# An antibody Fv against acyl carrier protein

Our target is acyl carrier protein from Escherichia coli: MVNREIVMDYILSCLQDLVENGVEIKPDSDLVNDLGLESIKVMDLLMMLEYRFDISIPINILLDVKTPAQLMETLLPWLENK

Our starting Fv, numbered sequentially along each chain: VH: EVKLEESGGGLVQPGGSMKLSCAASGFKSDFHLMDWVRQSPEKGLEWVAEIEQGKKGIAIHYAESVKGRFTVSRDDSKSSVYLQMNSLRAEDTGIYYCSGEFFEYWGQGTLVTVSA VL: QVVLTQSPGIMSASPGEKVTITCSASSSVSYVYWFQQKPGTSPKLWIYSTSNLASGVPARFRGSGSGTSYSLTISRMEAEDAATYYCQQSSPKTTTFGGGTKLEIK

Every structure and change in binding here is a prediction, not a measurement.

## The heavy CDR-H2 and light CDR-L3 loops

We begin with heavy G54M+K55F+A59F. K55 lies against target D54 and hydrogen-bonds to it through the backbone, while G54 and A59 graze target D54 and Y51. If these substitutions are introduced, binding is predicted to weaken sharply. No reliable complex emerges, perhaps because three bulky, oily side chains crowd a partly polar surface.

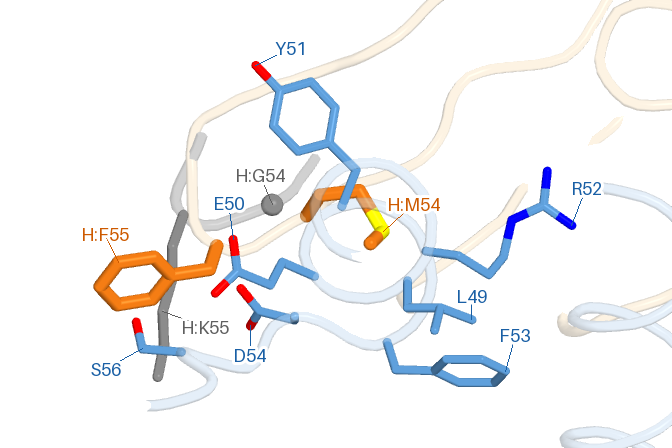
Heavy K55F and G54M near target D54, overlaid on the earlier pose, with old side chains gray, new ones orange and target residues blue. Only one of the repeated predictions is pictured each time, with dashes for its possible hydrogen bonds; the text goes by what most predictions agree on, which may be fewer bonds.

Next is light Y31H+S90V+S91R. Y31 rests on target D9; both serines brush target S13, and S91 also D17. The predicted consequence: greatly strengthened binding. H31 keeps its contact, V90 makes a backbone hydrogen bond to target S13, and R91 lies along target Q16 and forms a salt bridge with D17. That charge pairing plausibly helps. We carry all three forward as the best design so far.

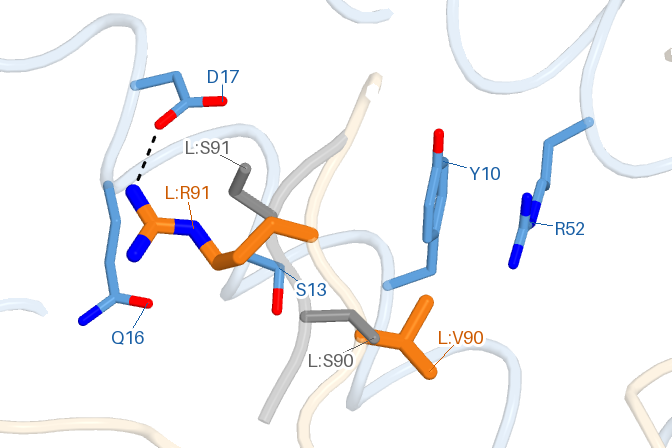
Light S91R and S90V beside target S13, Q16 and D17.

Now take heavy K55R with light S28H, where the old residues make backbone hydrogen bonds to target D54 and Q16, respectively. In this variant, predicted recognition is poorer than in the best design so far. Both bonds survive, and R55 gains a salt bridge to target D54. But it also approaches target K82, and repulsion may offset the gain.

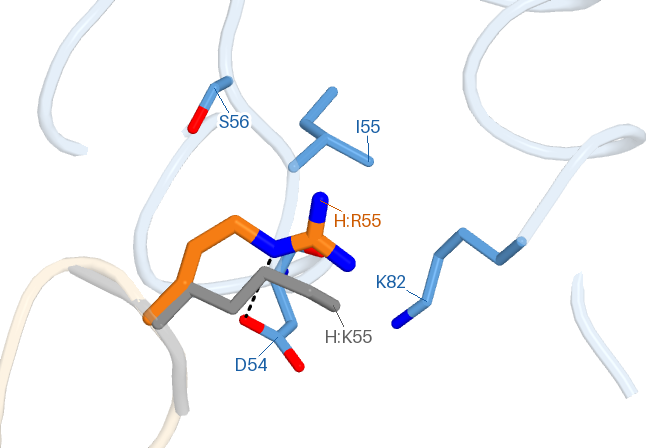
Heavy K55R with target D54, I55 and K82.

## Around target F53 and the first helix

Consider heavy I58V+F102H with light V90I. I58 skims target Y51, F102 nestles against target V2, R52 and F53, and V90 bonds to target S13. If we make these changes, binding is expected to weaken greatly. Positions 58 and 90 keep their contacts, but H102 loses target V2. A smaller, polar ring probably suits this oily patch less well.

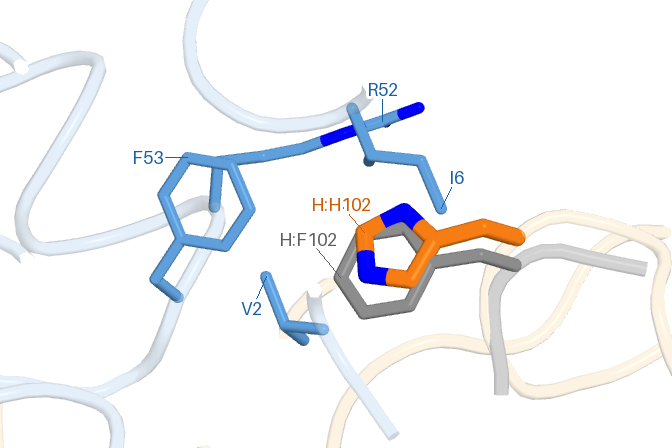
Heavy F102H among target V2, R52 and F53.

We turn to heavy G54N with light Y33K. The glycine hardly reaches target D54; the tyrosine touches and hydrogen-bonds to target D9. The computed consequence: much weaker binding, with no dependable pose. Lysine could complement aspartate, but may not replace a rigid ring holding its hydroxyl in place.

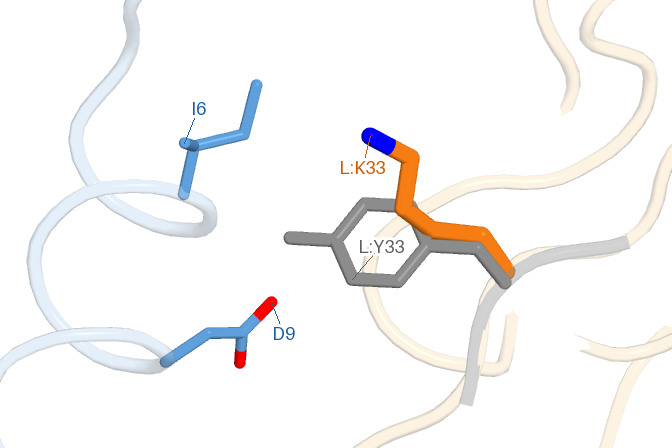
Light Y33K near target I6 and D9, overlaid on the earlier pose.

In light Q89Y+P92R, we replace a glutamine grazing target S13 and a proline seated against target Y10, S13 and C14. Modelled recognition is far poorer. Y89 hydrogen-bonds to target Q16 and R92 reaches target M48, yet both R92 and light V90 lose target S13. Removing proline may unsettle the loop.

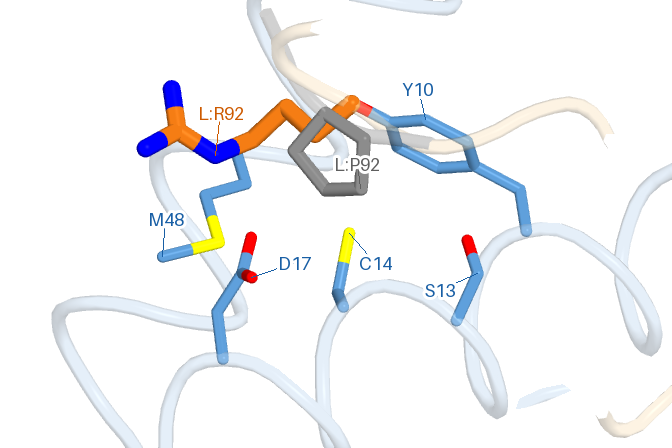
Light P92R with target Y10, S13, C14 and M48.

## The patches at target Y51 and D17

Next comes heavy K56R with light R91S. K56 lies against target E50 and Y51, with a salt bridge to the first and a backbone hydrogen bond to the second; R91 pairs with target D17. If both are substituted, predicted binding falls steeply. R56 keeps its bridge but loses the bond to target Y51, and S91 gives up target D17. Either loss could matter.

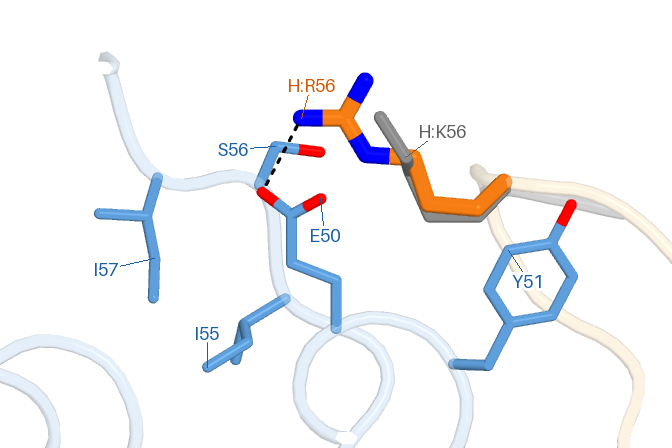
Heavy K56R beside target E50, Y51 and S56.

Now try heavy A59N with light S28K+P92V. A59 touches target Y51, S28 bonds to target Q16, and P92 sits on target Y10, S13 and C14. The expected consequence: weakened binding. The first two contacts persist, while V92 trades target Y10 and S13 for M48, again suggesting that proline fits better.

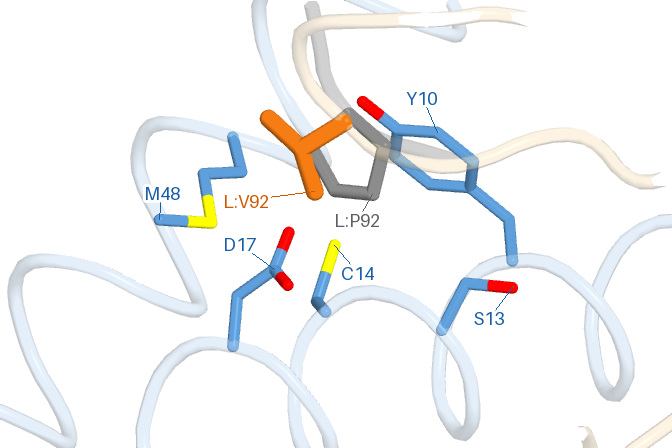
Light P92V with target Y10, C14 and M48.

Heavy E52W+K56N with light Y33D replaces the partners of target R52, E50 and D9, respectively. In this variant, predicted recognition is much poorer, and no trustworthy pose appears. Two salt bridges lose their charged binder residue, and an acid would face target D9, all plausible penalties.

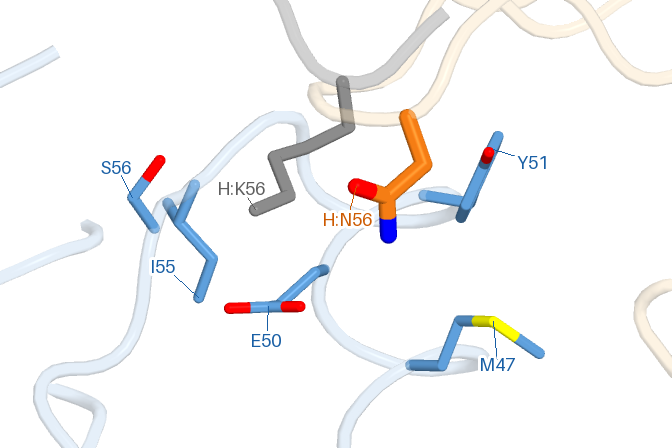
Heavy K56N near target E50 and Y51, overlaid on the earlier pose.

Then we have heavy L33H+K56Y with light Y48L. L33 leans on target R52, K56 pairs with target E50, and Y48 hydrogen-bonds to target N3 and touches I6. If these go in, binding is predicted to drop sharply. The complex is uncertain, though losing lysine's charge and the light-chain hydroxyl could both contribute.

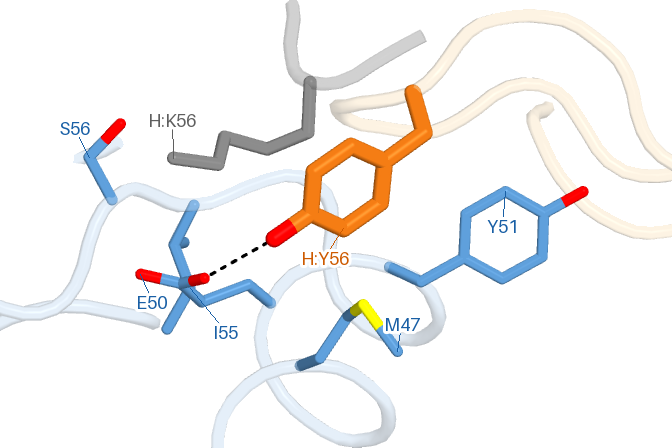
Heavy K56Y with target E50 and Y51.

## Charges facing target R52, D54 and D9

Take heavy E52K+E101G. E52 forms a salt bridge with target R52, while E101 only skims target M1. The modelled consequence: greatly weakened binding, without a credible pose. Lysine probably repels the target's arginine, and glycine may loosen CDR-H3.

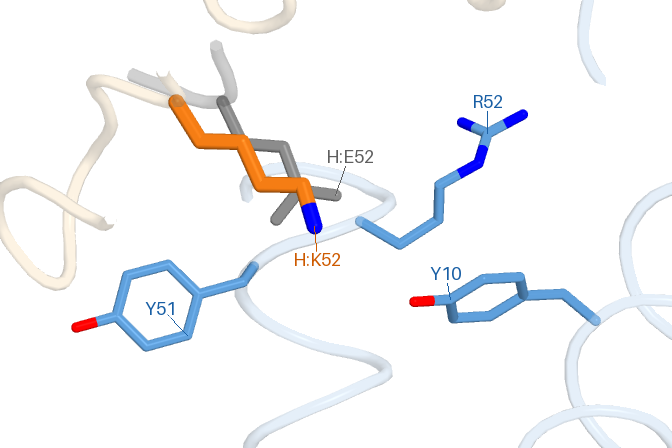
Heavy E52K near target Y51 and R52.

Next, heavy K55R+K56R joins light H31E. The lysines bond to target D54, E50 and Y51, and the histidine rests on target D9. Here, predicted recognition is far poorer, and the pose is unresolved. Glutamate beside target D9 is a likely liability, although the arginines may share responsibility.

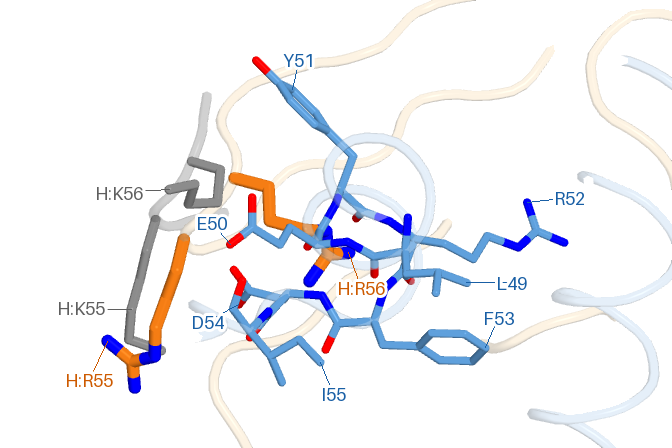
Heavy K56R and K55R near target E50, Y51 and D54, overlaid on the earlier pose.

Now combine heavy G54S+K55R with light S28H. G54 grazes target D54, while K55 and S28 make backbone bonds to target D54 and Q16. If we introduce all three, binding is predicted to improve. S54 settles against target Y51 and D54, while H28 only brushes target Q16. R55 bridges to target D54, bonds to its backbone and touches I55, without the close approach to K82.

The other two substitutions fared worse on this same background without G54S, so serine makes the difference, perhaps by positioning the arginine. This becomes the best design so far.

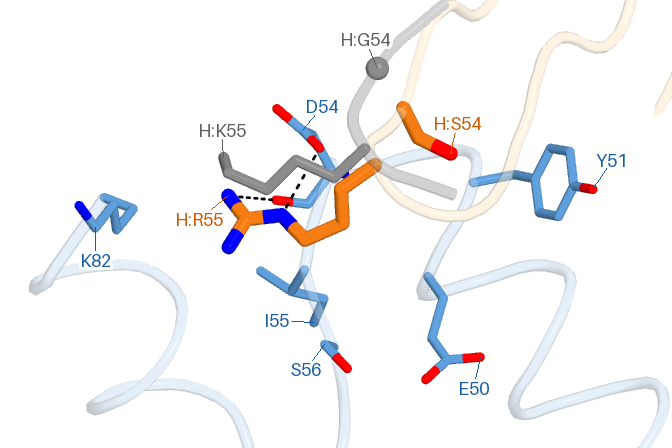
Heavy K55R and G54S with target Y51, D54, I55 and K82.

## Target R52 and the light CDR-L1 and CDR-L2 loops

Consider heavy E52M+F102L with light S49T. E52 pairs with target R52, F102 contacts target V2, I6, R52 and F53, and S49 touches target E5 and hydrogen-bonds to D9. The predicted consequence: much weaker binding, with no convincing complex. Losing the aromatic ring may hurt, but we cannot separate the causes.

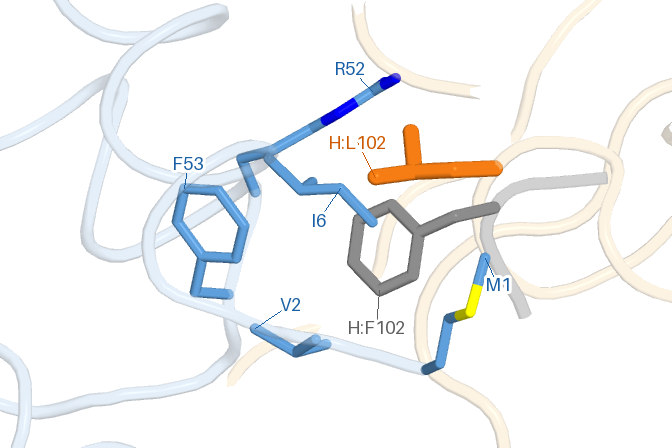
Heavy F102L near target V2, I6 and F53, overlaid on the earlier pose.

With heavy R55K and light V29W, we change the arginine gripping target D54 and I55, and a valine scarcely touching target Q16. Computed recognition is far poorer. K55 retains the salt bridge but loses the close packing and the bond to the target's backbone. W29 gains a backbone bond to target Q16, though its bulk may strain CDR-L1.

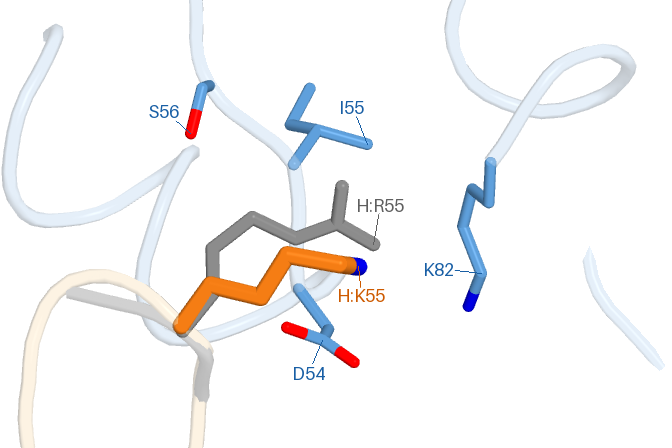
Heavy R55K beside target D54 and I55.

Next is heavy E52Q with light S30N. E52 has its salt bridge to target R52, and S30 touches target L12. If both are introduced, binding is expected to improve. Q52 gives up the bridge but lies against target Y51 and R52. N30 keeps target L12 and hydrogen-bonds to target S13 and the backbone of D9. These amides seem to fit well enough to outweigh the lost charge, and we keep both.

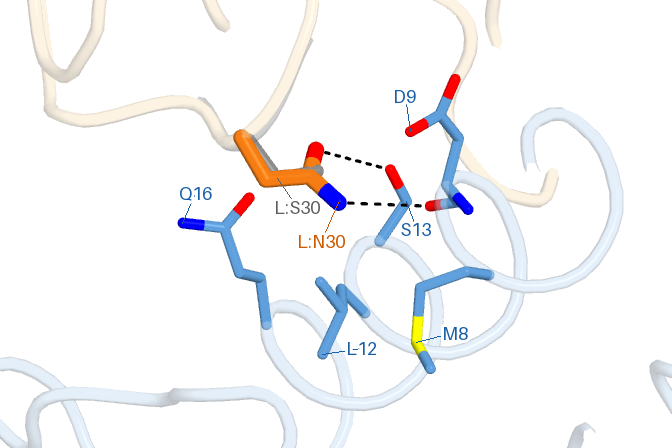
Light S30N with target D9, L12 and S13.

Now take heavy L33I+K56R with light R91S. L33 touches target R52, K56 bonds to target E50, Y51 and S56, and R91 pairs with target D17. The predicted consequence: weakened binding. I33 keeps its contact, but R56 loses the hydrogen bonds to target Y51 and S56, and S91 cannot hold target D17. Those losses probably outweigh R56's new contact with target M47.

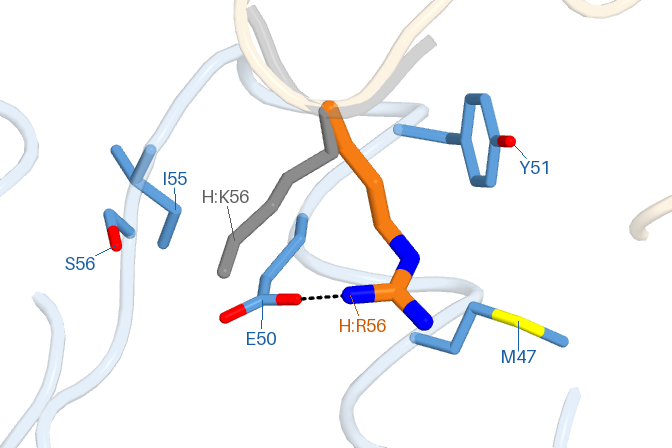
Heavy K56R with target M47, E50, Y51 and S56.

## What this target wants

The best design overall carries heavy E52Q+G54S+K55R and light S28H+S30N+Y31H+S90V+S91R. It has a confidently modelled interface and is predicted to bind far better than the start.

Its sequence is: VH: EVKLEESGGGLVQPGGSMKLSCAASGFKSDFHLMDWVRQSPEKGLEWVAEIQQSRKGIAIHYAESVKGRFTVSRDDSKSSVYLQMNSLRAEDTGIYYCSGEFFEYWGQGTLVTVSA VL: QVVLTQSPGIMSASPGEKVTITCSASSHVNHVYWFQQKPGTSPKLWIYSTSNLASGVPARFRGSGSGTSYSLTISRMEAEDAATYYCQQVRPKTTTFGGGTKLEIK

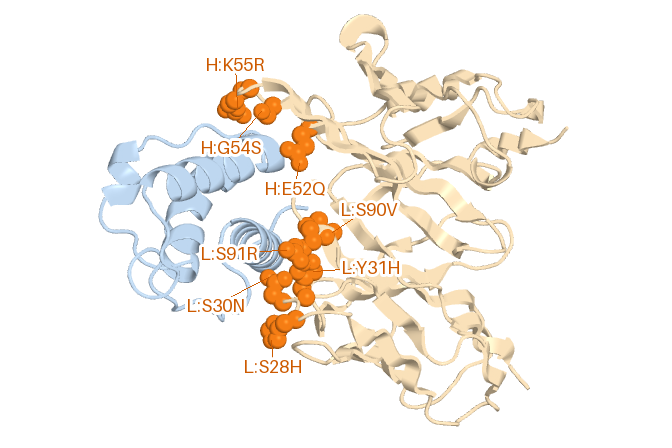
The whole final complex, target pale blue and binder pale orange, with side chains that differ from the start as orange spheres.

The predictions favor positive charges placed against the target's acids: heavy K56 at E50, light R91 at D17, and heavy R55 at D54, provided heavy S54 accompanies it. Around target R52, they favor keeping heavy E50 for the salt bridge, a neutral amide at heavy 52, and aromatic heavy F102 reaching target V2 and F53.

Along the target's first helix, they favor light N30, Y33 and S49 hydrogen-bonding to D9, light H31 resting against it, and compact light V90 and P92 against Y10 and S13.

They disfavor acids facing target D9, a positive charge facing target R52, added bulk at the tip of CDR-H2, and replacing heavy K56, heavy F102 or light P92. Because substitutions came in groups, these preferences are firmer for the combinations than for any single residue.